Minibinder design against an MmcQ/YjbR family protein

The target is an MmcQ/YjbR family DNA-binding protein from Alphaproteobacteria, or possibly one domain of it. Its binding site is a mostly helical surface that combines nonpolar and charged side chains.

Target sequence: MTRDEFRTLALSFAGTTQAPHFDRTAFKAKRIFATLAADGRSANLLLTPEEQEFFSAVNPAGFRRLANKWGDQGWTCATLADVDAGLMRDVLAKAWHLASPSKPVRPRRK

Starting binder, 68 residues: SEEENEELFEQIKELLKKIAKTKDSKYIRIIIRLYLFSADVFEEIDDETEVKIILSVVASFAKALLAQ

Backbone model:
């Protein structure tokens, strides 16, 4: 997908805004859940460490963990050309959910 | 129980990883979507019996695909 398609998709989630973040564009709900690289070729996504491990294991071309403390917490680089647009929508929805105060709106039963 | 459903979800993850390692790379997108679907079922459906039924079907599908 293109950078413009990624930007439009990220902003489609409720309460999401964009702002400069160092040399990247950040997309923020309650917290930042994605950043877009300046060259528009990759995006960093807030995933759980479990999701990061799974996605990197099954699609290492499309997903790789960041080699730093952010990566240890689940932040994952997605190569936009190697991730289907429909799949990216599903992954971004997960990232947005992690960054949202969703619990008070809908009680979850165990 | 939720614990049984969590174990079933873990089993699905391992089955899907095996498919990714042993089958054509064309399955990768499907595998990730099955993972995300299973996670949504586990997290969003309140009825533990419905979760067990749905995740059991996903596990059976993954086992069948590995057996091919």
């Amino acid at each position: 997908m293109t950078r413009d398609e990624f930007r439009t998709l990220a902003l489609s989630f409720a309460g999401t805004t964009q702002a400069p973040h160092f040399d990247r564009t950040a997309f923020k709900a309650k917290r930042i859940f994605a950043t877009l690289a300046a060259d528009g070729r990759s995006a960093n996504l807030l995933l759980t460490p479990e999701e990061q491990e799974f996605f990197s294991a099954v699609n290492p071309a499309g997903f790789r963990r960041l080699a730093n403390k952010w990566g240890d917490q689940g932040w994952t680089c997605a190569t936009l050309a190697d991730v289907d647009a429909g799949l990216m929508r599903d992954v971004l929805a997960k990232a947005w959910h992690l960054a949202s105060p969703s619990k008070p709106v809908r009680p979850r039963r165990k | 129980s939720e614990e049984e459903n969590e174990e079933l979800f873990e089993q699905i993850k391992e089955l899907l990883k095996k498919i990714a390692k042993t089958k054509d790379s064309k399955y990768i997108r499907i595998i990730i979507r099955l993972y995300l679907f299973s996670a949504d079922v586990f997290e969003e459906i309140d009825d533990e019996t419905e979760v067990k039924i749905i995740l059991s079907v996903v596990a059976s599908f993954a086992k069948a695909l590995l057996a091919q």

The target's F54, F55, V58 and L87 form a hydrophobic patch, with its E50, E51, E53, D84, D90 and K94 nearby. The binder meets this patch with L16 and A20 from helix 1 and I28, I31, I32, Y35 and L36 from helix 2. Salt bridges join K13 to target E50, K17 to target E53, R29 and R33 to target D84, and D40 and E43 to target K94.

All structures and changes in binding described here are computed predictions, and none has been measured. Each trial mutates the baseline, meaning the best design so far. Residues belong to the binder unless marked as the target's.

Trial 1 makes E43F, and predicted affinity is about the same. The glutamate's salt bridge to target K94 goes, and the phenylalanine only grazes target E50, while K17 picks up contact with target A57. The bridge seems dispensable here, perhaps because D40 pairs with the same lysine. The mutation is not kept.

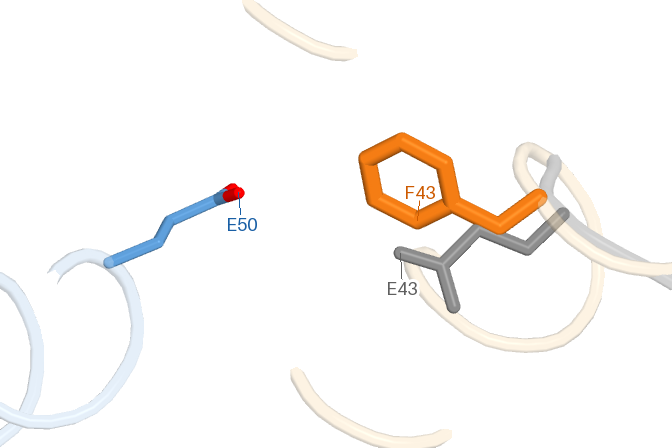
E43F near target E50, with the old binder laid onto the new pose; the old side chain is gray, the new one orange and target residues blue. In every panel, a dashed line is a polar contact in that particular model; the description keeps to bonds found in a majority of the models.

Trial 2 combines I31V with E43M and is predicted to bind about as well as the baseline. Valine, one carbon smaller than isoleucine, still reaches target F54 and V58. Methionine gives up the bridge to target K94 and hardly meets target R108. Elsewhere, R29 gains contact with target L87 and R33 with target D90, while K13 stops resting against target E50. These small changes may offset each other, and the baseline stands.

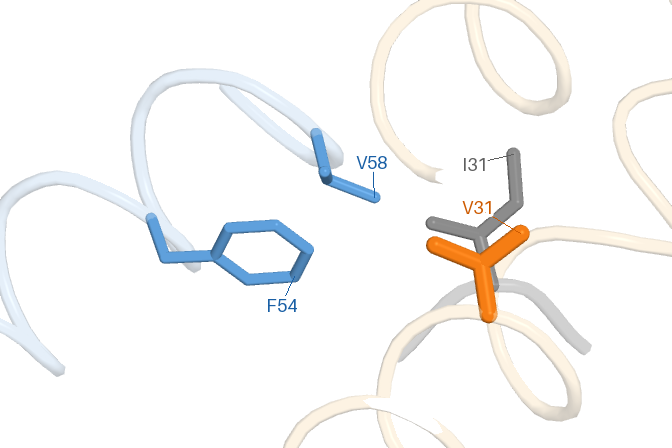
I31V with target F54 and V58.

Trial 3, R29L with R33Y, is expected to be a much weaker binder. Both arginines form salt bridges with target D84 in the baseline, and neither replacement is charged. The variant cannot be placed reliably on the target, so its contacts are unknown. Losing positive charge opposite an acidic surface is a plausible cause, though the two mutations cannot be judged separately. Both are dropped.

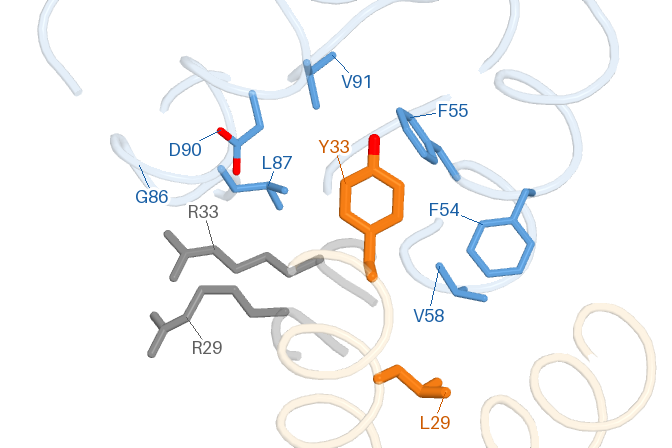
R29L and R33Y laid onto the earlier design's pose, with target F54, F55, V58, G86, L87, D90 and V91.

Trial 4 introduces L36N, and predicted affinity is higher. Leucine lies against target F55, D90 and K94, whereas asparagine retains only the lysine contact. Around it, Y35 gains a hydrogen bond to target E50, K17 meets target A57, and R33 settles against target D90 as R29 draws back from target D84. A polar amide probably suits this charged edge of the patch, and may let neighboring residues fit better. L36N enters the baseline.

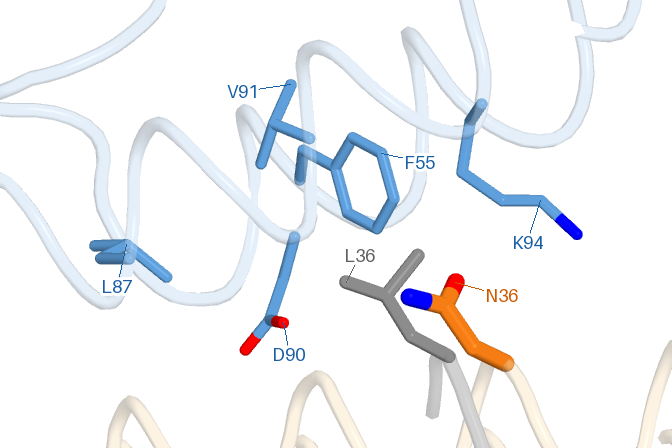
L36N with target F55, L87, D90, V91 and K94.

With Y35R and N36Y, trial 5 is predicted to bind far worse. In the baseline, Y35 lies against target E51, F54 and F55 and hydrogen-bonds to target E50, while N36 touches target K94. No dependable binding arrangement emerges for the variant. Putting a charge against the target's phenylalanines could be costly, as could fitting a bulky ring at position 36. Neither mutation is kept.

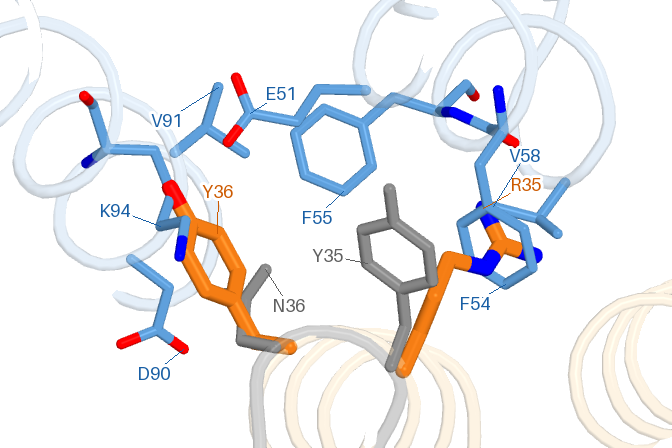
Y35R and N36Y laid onto the earlier design's pose, with target E51, F54, F55, V58, D90, V91 and K94.

Trial 6 pairs E2V with A20F, and predicted affinity is much lower. E2 only brushes target R109 and K110, and valine there finds no lasting contact. Phenylalanine at position 20 touches target V58 as alanine does, but the binder shifts and K17 loses target A57. The ring may be too large for this spot, although a contribution from E2V cannot be excluded. The baseline is unchanged.

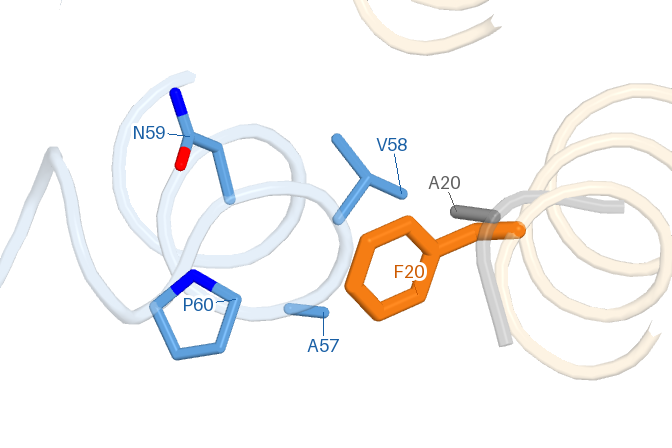
A20F with target A57, V58, N59 and P60.

L16M and R33H together, in trial 7, are expected to give a far weaker binder. Methionine preserves the leucine's contact with target F54. R33, whose salt bridge in this baseline is with target D90, becomes a shorter, mostly neutral histidine that scarcely reaches that aspartate. The lost bridge is the more visible explanation, but a poorer fit of methionine may also matter. Both are discarded.

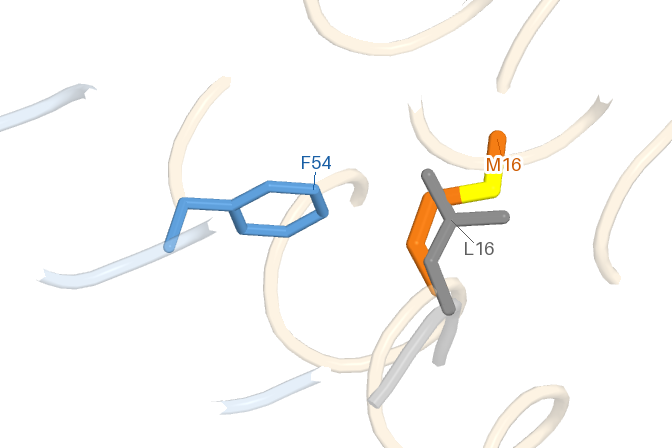
L16M with target F54.

Trial 8 makes R29N and N36E, and the variant is predicted to bind much worse. R29 only skims target D84 and L87, while its replacement rests against that aspartate. Position 36 moves from target K94 to target F55, and the contacts that K17, R33 and Y35 gained in trial 4 disappear. A carboxylate beside a nonpolar ring and near target D90 is probably unfavorable, though its effect is not isolated. The pair is not kept.

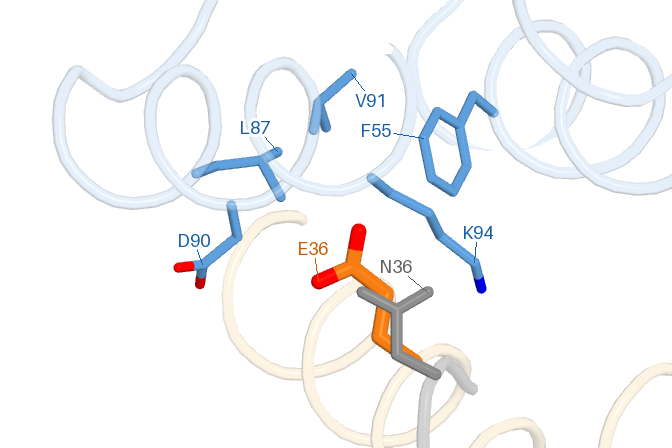
N36E with target F55, L87, D90, V91 and K94.

Trial 9 tests R33W alone, and predicted affinity is lower. Arginine lies along target D90 and pairs with its charge, whereas tryptophan makes only glancing contact. R29 gains contact with target L87, evidently without making up the difference. This single mutation suggests that the salt bridge matters, in keeping with the histidine and tyrosine variants. R33 stays.

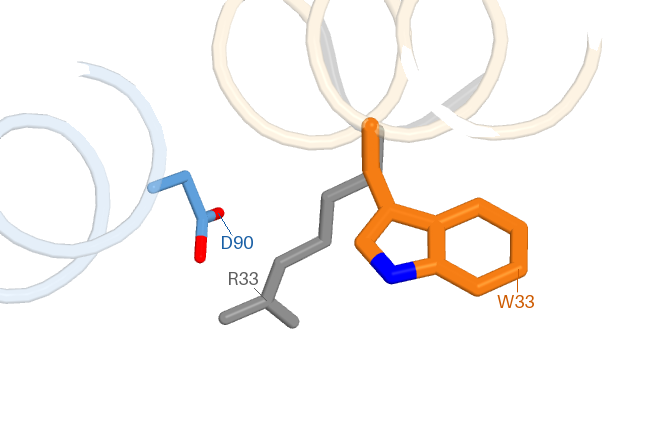
R33W with target D90.

Trial 10, I28K with I32V, is expected to be a stronger binder. I28 touches target N59, whereas lysine lies against target V58 and hydrogen-bonds to its backbone. At position 32, valine keeps target F55 and L87 but lets go of target V58. Lysine may suit the rim of the patch because it offers both a nonpolar stem and a hydrogen-bonding tip. The gain belongs to the pair, and both join the baseline.

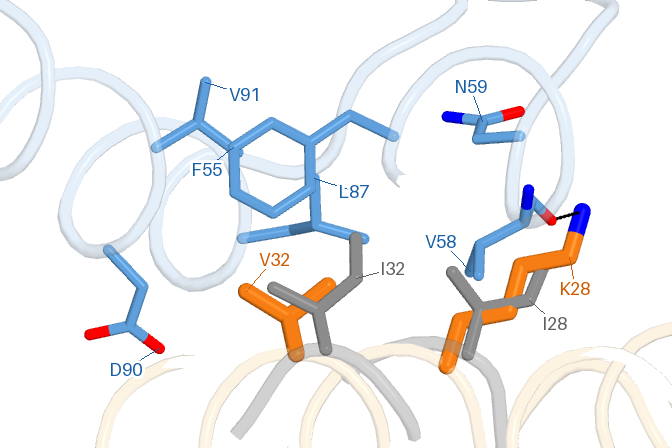
I28K and I32V with target F55, V58, N59, L87, D90 and V91.

In trial 11, L16A is predicted to bind far worse. Alanine still touches target F54, but I31 loses its contact with that ring. Leucine's bulk probably both covers the phenylalanine and supports the neighboring packing between the binder's helices. The methionine variant also fared poorly, so shape may count too, though that trial carried a second mutation. L16 is retained.

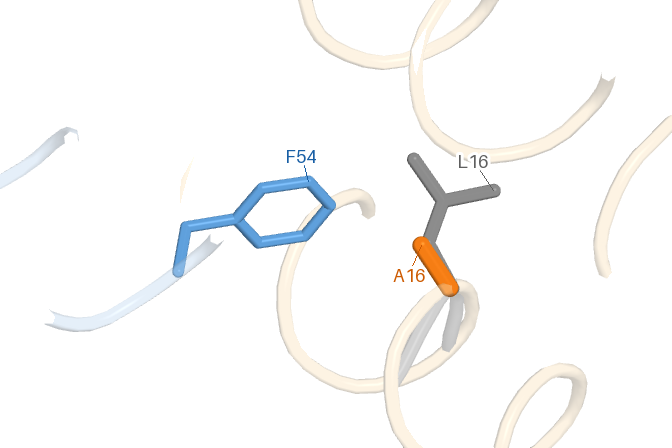
L16A with target F54, the old binder laid onto the new pose.

Trial 12 restores the starting residue with N36L, and predicted affinity is much lower. In the current baseline, asparagine touches target K94 and hydrogen-bonds to the backbone of target D90. Leucine contacts both but cannot make that bond, and K28 also loses its bond to the backbone of target V58. Together with the tyrosine and glutamate variants, this points to a preference for a small, neutral, polar side chain. N36 stays.

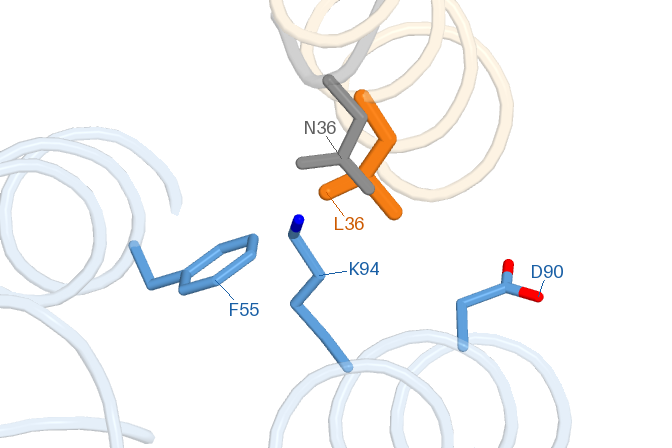
N36L with target F55, D90 and K94.

K28F, in trial 13, is expected to make a weaker binder. Phenylalanine rests against target V58 and N59, but has no donor to replace lysine's hydrogen bond to the target backbone. Nonpolar contact alone seems to be worth less here, which also fits the result of trial 10. The baseline keeps K28.

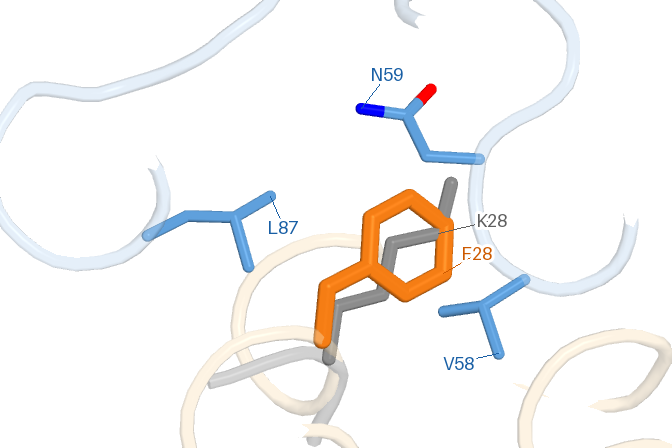
K28F with target V58, N59 and L87.

Trial 14 makes A20L, which is predicted to bind much worse. Leucine adds target A57 to alanine's contact with target V58, and V32 gains target V58 and D90. However, K13 loses target F54, K17 loses target A57 and I31 loses target V58. As with phenylalanine, a larger side chain at position 20 appears to disturb how the helices sit, despite making contacts of its own. A20 remains.

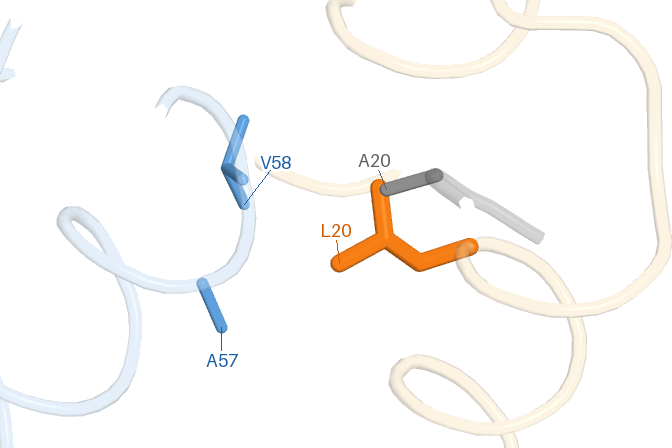
A20L with target A57 and V58.

Trial 15 combines A39S and F42L, and predicted affinity is higher. Neither original residue has a lasting contact with the target. Serine just brushes target K94, leucine stays out of contact, and nearby E43 gains a hydrogen bond to target H97. An indirect adjustment of helix 2 is possible, but the mutated residues' own contacts do not explain the gain. Both are carried forward.

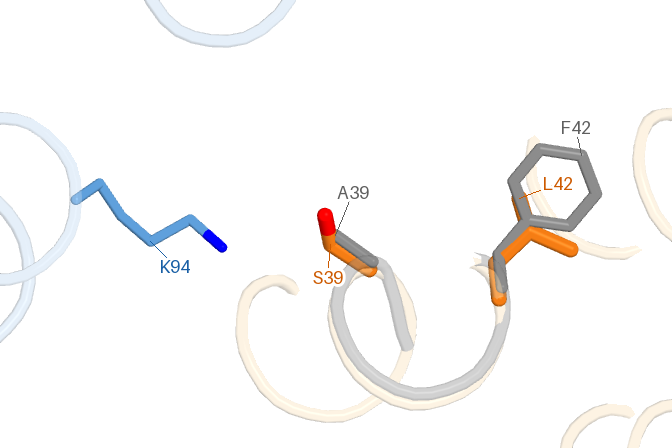
A39S and F42L with target K94.

Trial 16 makes D46E, leaving predicted affinity essentially unchanged. The aspartate sits in a loop with no consistent target contact, and the longer glutamate only grazes target R106. Keeping the same charge at such a peripheral position would be expected to do little. The mutation is not adopted.

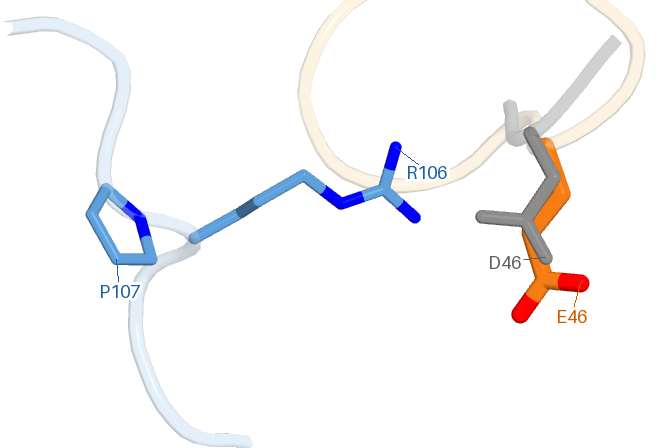
D46E with target R106 and P107.

The best design overall comes from trial 15 and carries I28K, I32V, N36 in place of L36, A39S and F42L. It is expected to be a much stronger binder than the starting design, and its interface is predicted with confidence.

Final binder: SEEENEELFEQIKELLKKIAKTKDSKYKRIIVRLYNFSSDVLEEIDDETEVKIILSVVASFAKALLAQ

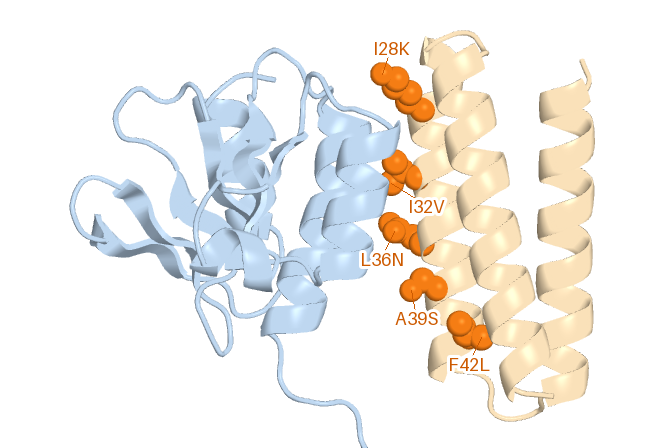
The final complex, with the target pale blue, the binder pale orange and the side chains that differ from the start as orange spheres.

The predictions favor a binder that covers target F54, F55, V58 and L87 with closely fitting, largely nonpolar side chains. That means leucine at 16, a small alanine at 20, and isoleucine or valine at 31 and 32. Y35 both covers the target's phenylalanines and hydrogen-bonds to target E50, although it is never mutated alone.

Around that core, the predictions favor polar side chains with specific partners. K28 and N36 bond to the backbone of target V58 and D90 respectively, and R33 forms a salt bridge with target D90. K13, K17 and D40 complement target E50, E53 and K94, though their importance is untested. S39 and L42 are favored as a pair, while position 43 tolerated substitution before its bond to target H97 appeared. The changes to avoid, on these predictions, are enlarging position 20, shrinking position 16, removing the positive charge at 33, and replacing the hydrogen-bonding residues at 28 and 36 with hydrophobic ones.